# Mutating a minibinder against the phosphatase PtpB

The target is the low molecular weight protein-tyrosine-phosphatase PtpB from Urinicoccus, or possibly one domain of it: MNILYICAGNTCRSPMAQYYSQGAFPGDNFRSRGLYGSGGPMSPGALEVLDQDGLDGRGHVSQTLQEEDLAWADWIVPMTRDIQDQLRGLGENKVFGFWDQGGSEIPDPYGGDGTIYQITYDLLKKNIHLMMETLEG

The starting design is a minibinder of 70 residues: QKTLKERQAEDAPEFLARLRREFKENPELASKEKQKALEKALKEVKEMRENGASPEEIIEVVEKFMKKVR

In silico complex, binder last:
């Protein structure tokens, strides 16, 4: 399956989700994008929590979501309801909201310390596993 | 009916307003330079929408702002 994670800036939540998922589910394909990409690297806090899990996010470049990404995806996974709303009318039948399936929104850790990034990363892992059990059964 | 770019451009002021709230709640994000950049971007996006600027032009303003704060 092709799974597309979307957050605000593609420097924290969605790339952590992508890189974790690539390691945990090697049979599936993952992308991450932002509503507005910076062209910059993954945040230091996100890189650190991935490093502790043996994952290297340094190749990541923040990118703005494009129509091609929506077409590529079998499932579109916004980090929050606000992001889902900004995608209204754009592949809504392919949207998986964690909160609709026993999970939760993923708060933005930007500006937080390493503890906040670790909490966010652990929350992402939990929600991703619930989602993949639902999608792959 | 709207394209992705049209949706992004339509929602850009709300997106920036949410970031303004986050800066108020997280003082370390609220450097004077970041606050000035945010207010400039928000004003510019609102004026561009009123003047019928293209979605691509509006998105570019927000992307430049994101590069300064992310």
């Amino acid at each position: 399956m092709n799974i597309l994670y979307i957050c605000a800036g593609n420097t924290c939540r969605s790339p952590m989700a992508q890189y974790y998922s690539q390691g945990a589910f090697p049979g599936d394909n993952f992308r991450s994008r932002g509503l507005y990409g910076s062209g910059g690297p993954m945040s230091p806090g996100a890189l650190e929590v991935l490093d502790q899990d043996g994952l290297d996010g340094r190749g990541h470049v923040s990118q703005t979501l494009q129509e091609e990404d929506l077409a590529w995806a079998d499932w579109i996974v916004p980090m929050t309801r606000d992001i889902q709303d900004q995608l209204r009318g754009l592949g809504e039948n392919k949207v998986f909201g964690f909160w609709d399936q026993g999970g939760s929104e993923i708060p933005d850790p930007y500006g937080g310390d390493g503890t906040i990034y670790q909490i966010t990363y652990d929350l992402l892992k939990k929600n991703i596993h619930l989602m993949m059990e639902t999608l792959e059964g | 009916q709207k394209t992705l770019k049209e949706r992004q451009a339509e929602d850009a002021p709300e997106f920036l307003a949410r970031l303004r709230r986050e800066f108020k709640e997280n003082p370390e994000l609220a450097s004077k330079e970041k606050q000035k950049a945010l207010e400039k971007a928000l004003k510019e996006v609102k004026e561009m929408r009123e003047n019928g600027a293209s979605p691509e032009e509006i998105i570019e303003v927000v992307e430049k702002f994101m590069k300064k704060v992310r």

All structures here are computer models, and every effect on binding is predicted from them, not measured.

## The site

The binder meets the target mainly through helices 1 and 3. Along helix 1, its Leu4 sits among target Leu65, Gln66, Glu67, Leu70 and Leu90, and its Arg18 forms a salt bridge with target Asp82. Binder Gln8 and Phe15 engage the target loop carrying Leu35 and Tyr36, and helix 3 lies against the same tyrosine. The binder's C-terminal Arg70 reaches target Asp108 and Tyr110.

All mutations are in the binder. Each mutant is built on the running best, initially the starting design, and compared with it.

## p.Leu4Val

Predicted affinity is essentially unchanged by p.Leu4Val. The shorter helix 1 side chain still reaches target Leu65, Glu67, Leu70 and Leu90, and the backbone hydrogen bond to Glu67 survives. Contact with target Gln66 goes, as does that between binder Leu29 and target Tyr110, apparently at little cost. The running best keeps leucine.

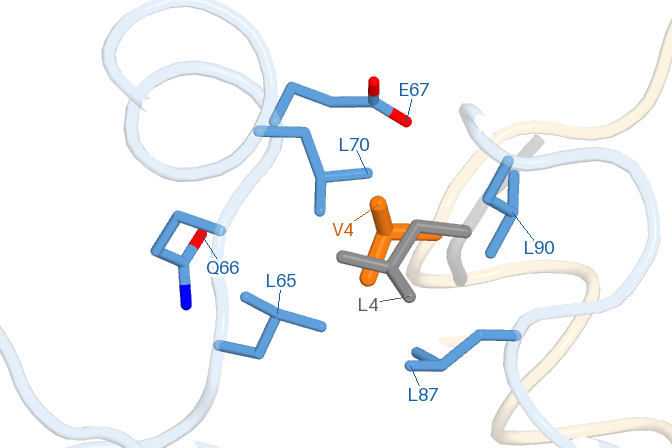
Close-up of p.Leu4Val, with the old side chain gray, the new one orange and target residues, including Leu65, Glu67 and Leu90, blue. Only one of the repeated predictions is pictured each time, with dashes for its possible hydrogen bonds; the text goes by what most predictions agree on, which may be fewer bonds.

## p.Lys67Arg

The mutation p.Lys67Arg brings a predicted gain. On helix 3, lysine only grazes target Ser38, whereas arginine hydrogen-bonds to its backbone. The guanidinium group is a versatile donor that may suit this loop well enough to outweigh the lost contact between binder Ile59 and target Tyr36. Arg67 is carried forward.

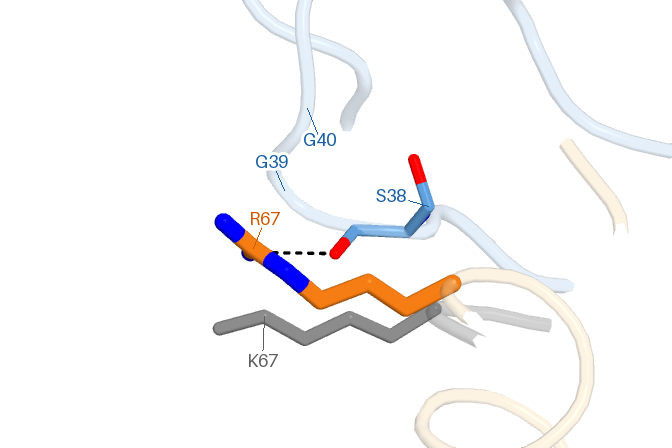
The p.Lys67Arg mutation beside target Ser38, Gly39 and Gly40.

## p.Met66Ile

With p.Met66Ile, predicted affinity falls steeply. The helix 3 methionine lies only lightly against target Ala8, Gly9, Tyr36 and Ser38, yet the mutant cannot be placed reliably on the target. A flexible, unbranched chain may fit where a branched one does not, though such light contacts hardly explain the size of the loss. Met66 stays.

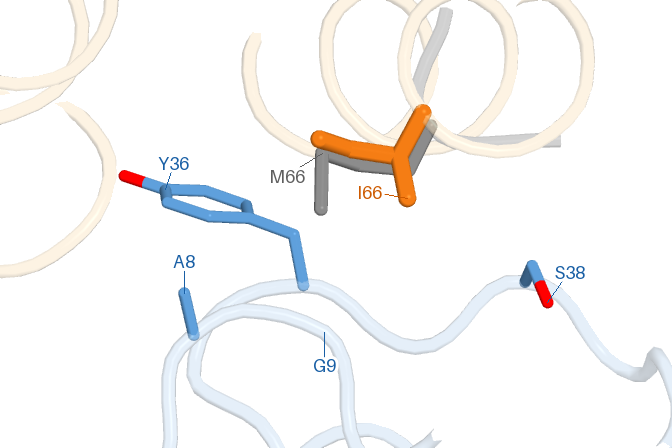
Target Ala8, Gly9, Tyr36 and Ser38 around p.Met66Ile.

## p.Leu4Tyr

The p.Leu4Tyr mutant is a far poorer predicted binder and is dropped. Tyrosine still meets target Leu65, Glu67 and Leu90, but loses Gln66 and the backbone hydrogen bond to Glu67. The salt bridge from binder Asp11 to target Arg88 also breaks, while binder Ile59 regains target Tyr36. The bulky ring may be shifting helix 1.

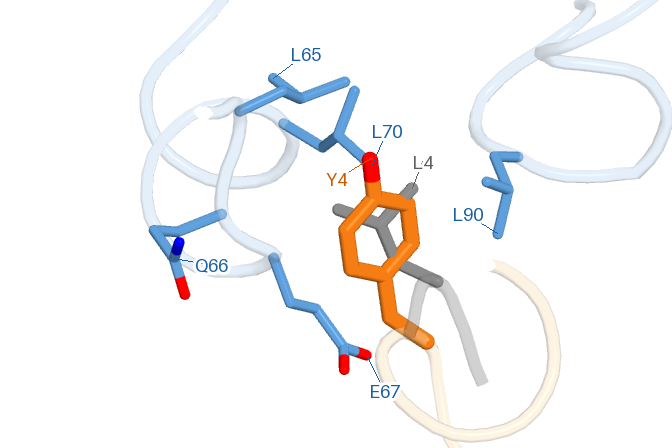
View of p.Leu4Tyr with target Leu65, Gln66, Glu67, Leu70 and Leu90.

## p.Arg70Gln

At the C-terminus, p.Arg70Gln is predicted to stabilize the complex, and it joins the running best. Arginine pairs with target Asp108 and rests on Tyr110. Glutamine instead lies against target Thr11 and Gly40 and hydrogen-bonds to Ser38 and the backbone of Pro41. A neutral amide, both donor and acceptor, plausibly suits this loop.

Elsewhere, binder Met66 gains target Tyr36, binder Phe15 leaves target Leu35, and target Arg88 loses its packing with binder Arg7 and its salt bridge with binder Asp11. A design can give up salt bridges and still make a predicted gain.

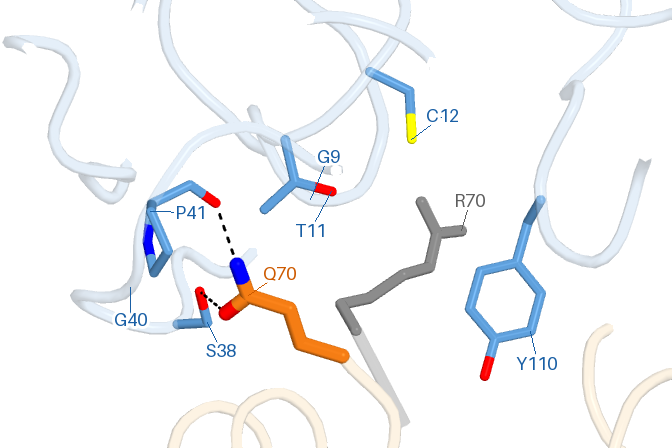
The p.Arg70Gln mutation among target residues including Thr11, Ser38, Pro41 and Tyr110.

## p.Lys2Tyr

The mutation p.Lys2Tyr is expected to hurt, so lysine remains. In the binder's N-terminal loop, either residue merely brushes target Leu90. The contacts leave this result unexplained.

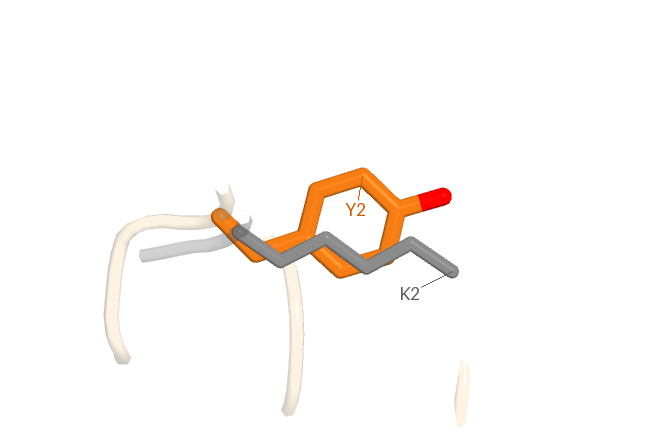
Close-up of p.Lys2Tyr, with no target residue near enough to draw.

## p.Gln8Asn + p.Leu29Ile + p.Arg67His + p.Gln70Val

Together, p.Gln8Asn + p.Leu29Ile + p.Arg67His + p.Gln70Val cause a large predicted loss, and none is kept. No dependable bound arrangement emerges. Beforehand, binder Gln8 hydrogen-bonds to the backbone of target Leu35, binder Leu29 touches target Gly111, and binder Arg67 and Gln70 both meet target Ser38. Valine cannot make glutamine's side-chain hydrogen bonds, but this mutant alone cannot assign blame.

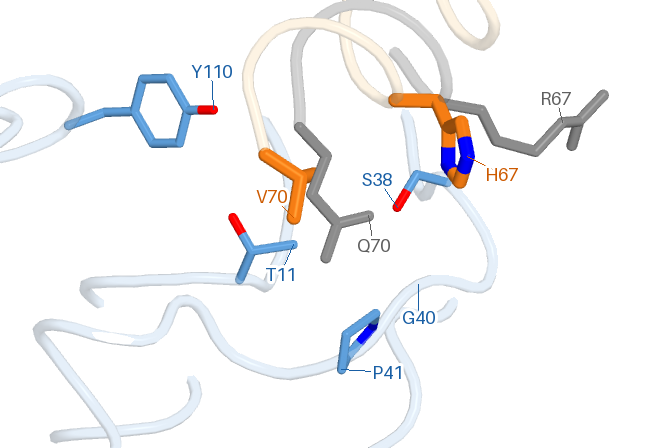
The p.Arg67His and p.Gln70Val mutations with target Thr11, Ser38, Gly40, Pro41 and Tyr110.

## p.Leu4Ile

Predicted affinity falls sharply with p.Leu4Ile, and leucine stays. Isoleucine keeps target Leu65, Glu67 and Leu90 and the backbone hydrogen bond, but loses Gln66; binder Arg7 gains packing against target Arg88. Valine also branches at the beta carbon and also loses Gln66, yet is neutral in the starting design. Neither feature alone explains this loss, and the changed background may matter.

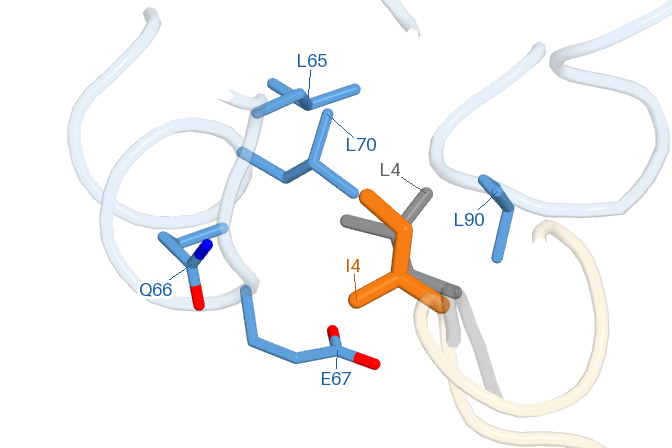
Target Leu65, Gln66, Glu67, Leu70 and Leu90 around p.Leu4Ile.

## p.Gln8Asn

On its own, p.Gln8Asn is predicted to destabilize the complex severely and is rejected. From helix 1, glutamine hydrogen-bonds to the backbone of target Leu35 and lies against Tyr36; with asparagine, the binder's position is uncertain. The amide, on a chain one methylene shorter, may no longer reach. This mutation could suffice to explain the earlier four-mutation loss, although that does not clear the other three.

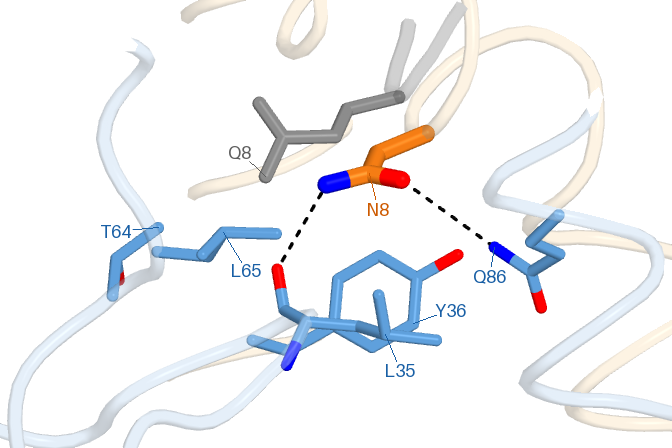
View of p.Gln8Asn near target Leu35, Tyr36, Thr64, Leu65 and Gln86.

## p.Lys5Phe + p.Phe15Trp + p.Arg18Asn + p.Ile59Tyr

The combination p.Lys5Phe + p.Phe15Trp + p.Arg18Asn + p.Ile59Tyr is expected to hurt badly and is discarded. It yields no trustworthy model of the complex. Asparagine cannot preserve binder Arg18's salt bridge to target Asp82, and larger rings at binder positions 15 and 59 might crowd target Tyr36. Binder Lys5 has only marginal contact with target Gln66 to lose. The individual effects cannot be separated.

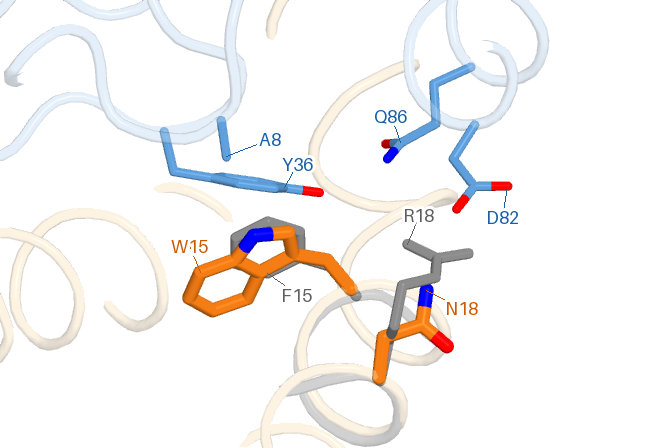
The p.Phe15Trp and p.Arg18Asn mutations, laid onto the earlier design's pose, with target Ala8, Tyr36, Asp82 and Gln86.

## p.Val62Met

Predicted affinity rises with p.Val62Met, which enters the running best. Both residues press against target Tyr36 from helix 3, so no new partner accounts for the gain. Methionine's longer chain and polarizable sulfur may simply fit the aromatic ring more closely.

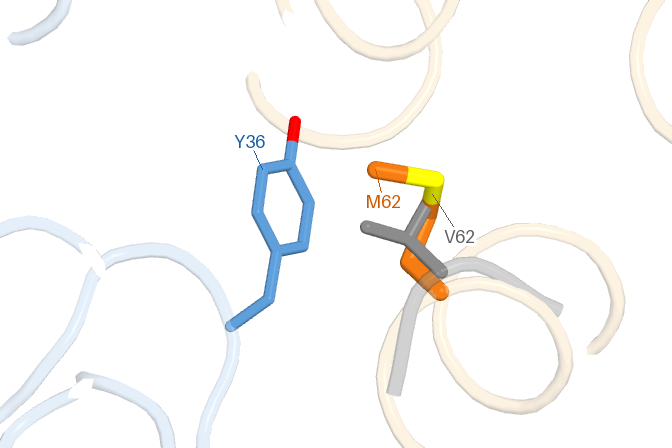
The p.Val62Met mutation next to target Tyr36.

## p.Gln8Ile

The p.Gln8Ile mutant is a poorer predicted binder, and the running best is unchanged. Glutamine at this stage hydrogen-bonds to the backbones of target Leu35 and Leu65. Isoleucine trades those bonds for packing against target Leu35 and Tyr36, keeping its own backbone bond to Tyr36. Binder Leu4 gains target Leu70, and binder Arg7 bonds to the backbone of target Gln86, but these additions seem not to repay the lost polar contacts.

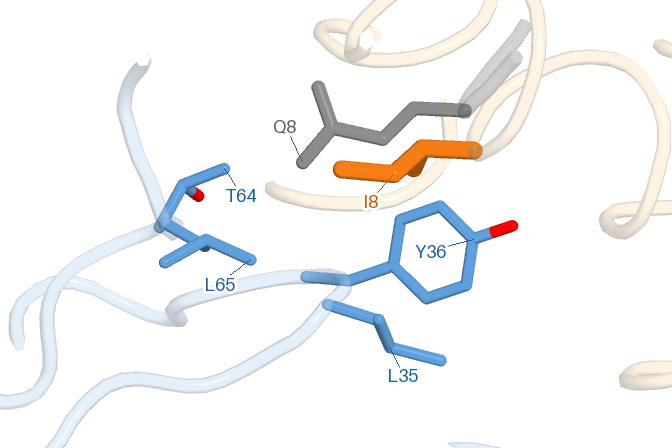
Close-up of p.Gln8Ile with target Leu35, Tyr36, Thr64 and Leu65.

## p.Leu4Ala

A large predicted loss follows p.Leu4Ala, so Leu4 is retained. Leucine spans target Leu65, Gln66, Glu67 and Leu90, whereas the alanine mutant finds no well-defined seat on the target. A methyl group is probably too small to cover this partly hydrophobic patch.

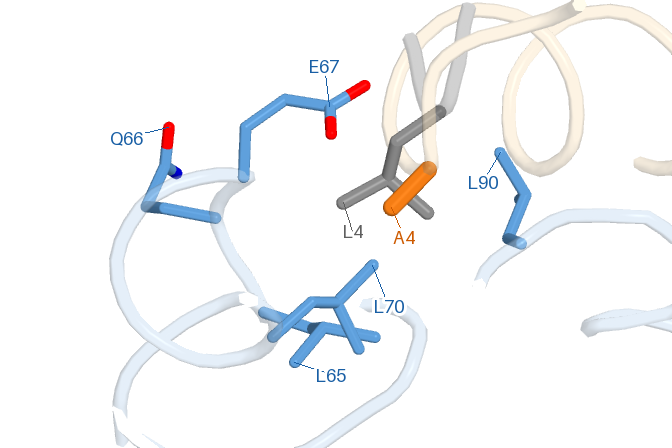
The p.Leu4Ala mutation, placed on the earlier design's pose, among target Leu65, Gln66, Glu67, Leu70 and Leu90.

## p.Thr3Ile + p.Gln8Trp + p.Phe15Trp + p.Arg18Tyr

The set p.Thr3Ile + p.Gln8Trp + p.Phe15Trp + p.Arg18Tyr is predicted to destabilize the complex greatly and is not adopted. Its bound geometry is unresolved. Binder Thr3 is peripheral, but the other mutations remove the amide that bonds to target Leu35 and Leu65, enlarge the ring beside target Ala8 and Tyr36, and erase the charge facing target Asp82. Crowding and lost polar contacts are both plausible causes.

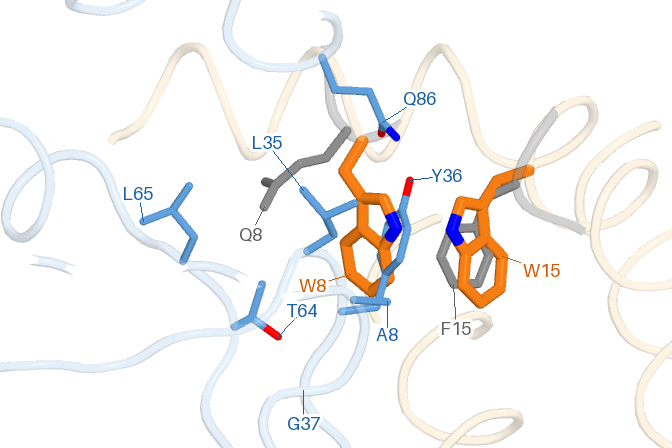
The p.Gln8Trp and p.Phe15Trp mutations, overlaid on the earlier design's pose, with target residues including Ala8, Leu35, Tyr36 and Leu65.

## p.Phe15Glu

Predicted affinity falls with p.Phe15Glu, and phenylalanine stays. Its ring reaches from helix 1 to target Ala8, Leu35 and Tyr36, while glutamate keeps only Tyr36. A carboxylate is probably ill suited to this nonpolar surface. Binder Arg18 also loses its salt bridge to target Asp82, and binder Gln70 its bond to the backbone of target Pro41.

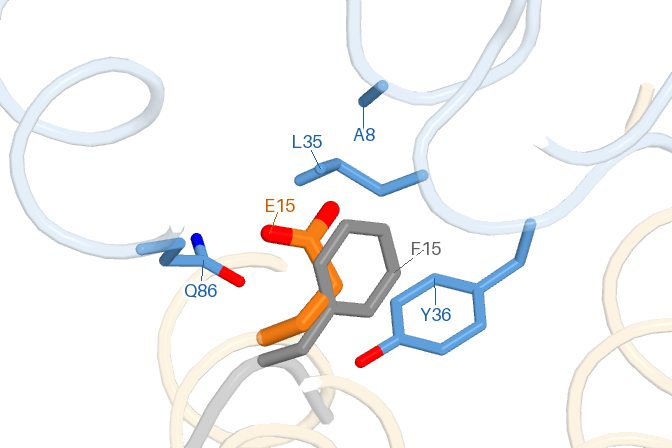
Target Ala8, Leu35, Tyr36 and Gln86 around p.Phe15Glu.

## p.Ala17Gly

The mutation p.Ala17Gly is expected neither to help nor to hurt appreciably. Neither residue has a lasting contact with the target. Glycine generally weakens helices, but no clear penalty appears at this point in helix 1. Ala17 remains.

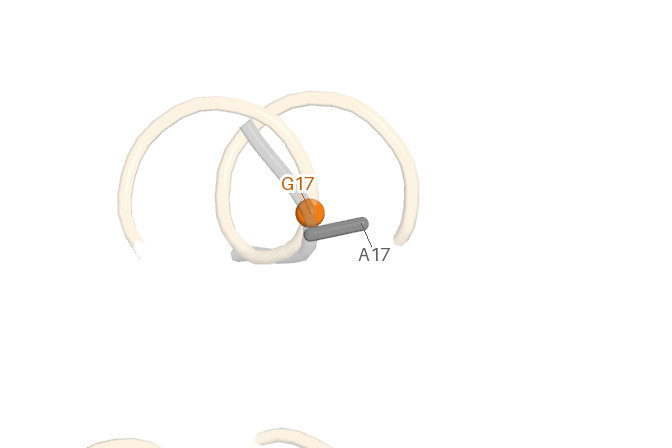
View of p.Ala17Gly, with no target residue within drawing range.

## p.Gln8Ile + p.Asp11Met + p.Glu22Leu + p.Ser31Thr

The mutant p.Gln8Ile + p.Asp11Met + p.Glu22Leu + p.Ser31Thr is a better predicted binder and becomes the running best. Binder Ile8 gives up glutamine's side-chain hydrogen bonds and nestles against target Leu35, Tyr36 and Leu65. Where binder Asp11 meets only target Gln86, methionine also reaches Leu35, Asp82 and Ile83. Binder Leu22, unlike the glutamate it replaces, settles on target Tyr110, joined by binder Leu19. Loop position 31 has no stable target contact in either form.

Hydrogen bonds from the backbone of binder Leu4 to target Glu67 and from binder Lys34 to target Tyr110 disappear, but a broader hydrophobic face on helix 1 plausibly compensates. Since p.Gln8Ile alone is a predicted loss in the same background, something among its companions makes the difference. None can be credited individually.

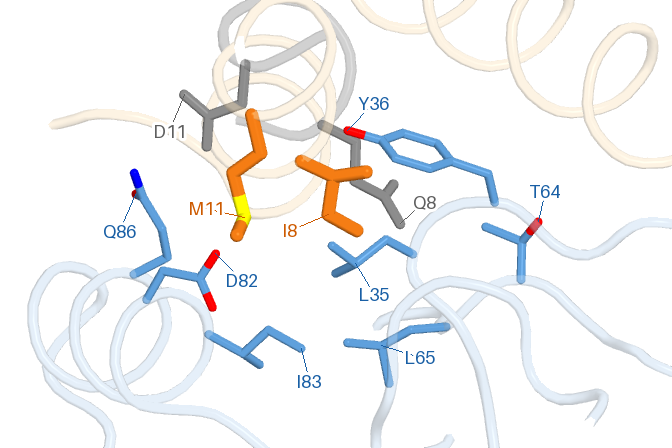
The p.Gln8Ile and p.Asp11Met mutations with target residues including Leu35, Tyr36, Leu65, Asp82 and Ile83.

## p.Arg18Lys

Predicted affinity holds about level with p.Arg18Lys. Lysine preserves the salt bridge from helix 1 to target Asp82, suggesting that positive charge matters more here than the group carrying it. Binder Arg67 also regains its hydrogen bond to the backbone of target Ser38, with no clear net benefit. Arg18 stays.

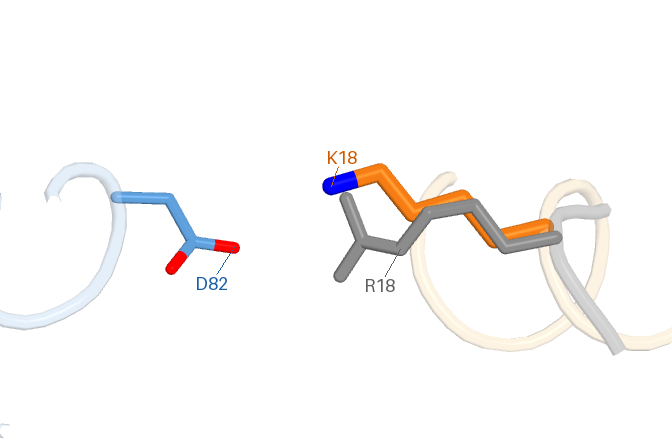
The p.Arg18Lys mutation beside target Asp82.

## The overall best design

The best design carries p.Gln8Ile + p.Asp11Met + p.Glu22Leu + p.Ser31Thr + p.Val62Met + p.Lys67Arg + p.Arg70Gln. It is a far better predicted binder than the start, with a confidently modelled interface.

Its sequence is: QKTLKERIAEMAPEFLARLRRLFKENPELATKEKQKALEKALKEVKEMRENGASPEEIIEVMEKFMRKVQ

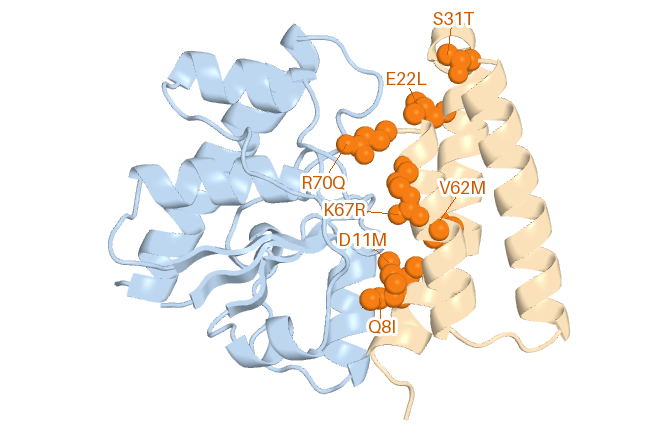
The whole final complex, with the target pale blue, the binder pale orange and side chains that differ from the start as orange spheres.

## What this target wants from a binder

On helix 1, the predictions favor a hydrophobic face of well-sized side chains. Binder Leu4 covers target Leu65, Leu70 and Leu90, and binder Phe15 meets target Ala8 and Tyr36. Binder Ile8, Met11 and Leu22, favored as a set along with Thr31, extend that face over target Leu35, Ile83 and Tyr110. Without those companions, position 8 does better with glutamine. At position 18, either arginine or lysine can pair with target Asp82.

On helix 3 and the tail, they favor methionines at binder positions 62 and 66 against target Tyr36. Near target Ser38, they prefer side chains able to hydrogen-bond: arginine at 67 and glutamine at 70.

The predictions argue against alanine, tyrosine or isoleucine at binder position 4, tyrosine at 2, asparagine at 8, glutamate at 15 and isoleucine at 66. They also disfavor the combinations that add several large rings while removing the charge at 18. Even conservative swaps need checking, since several bring large predicted losses at this interface.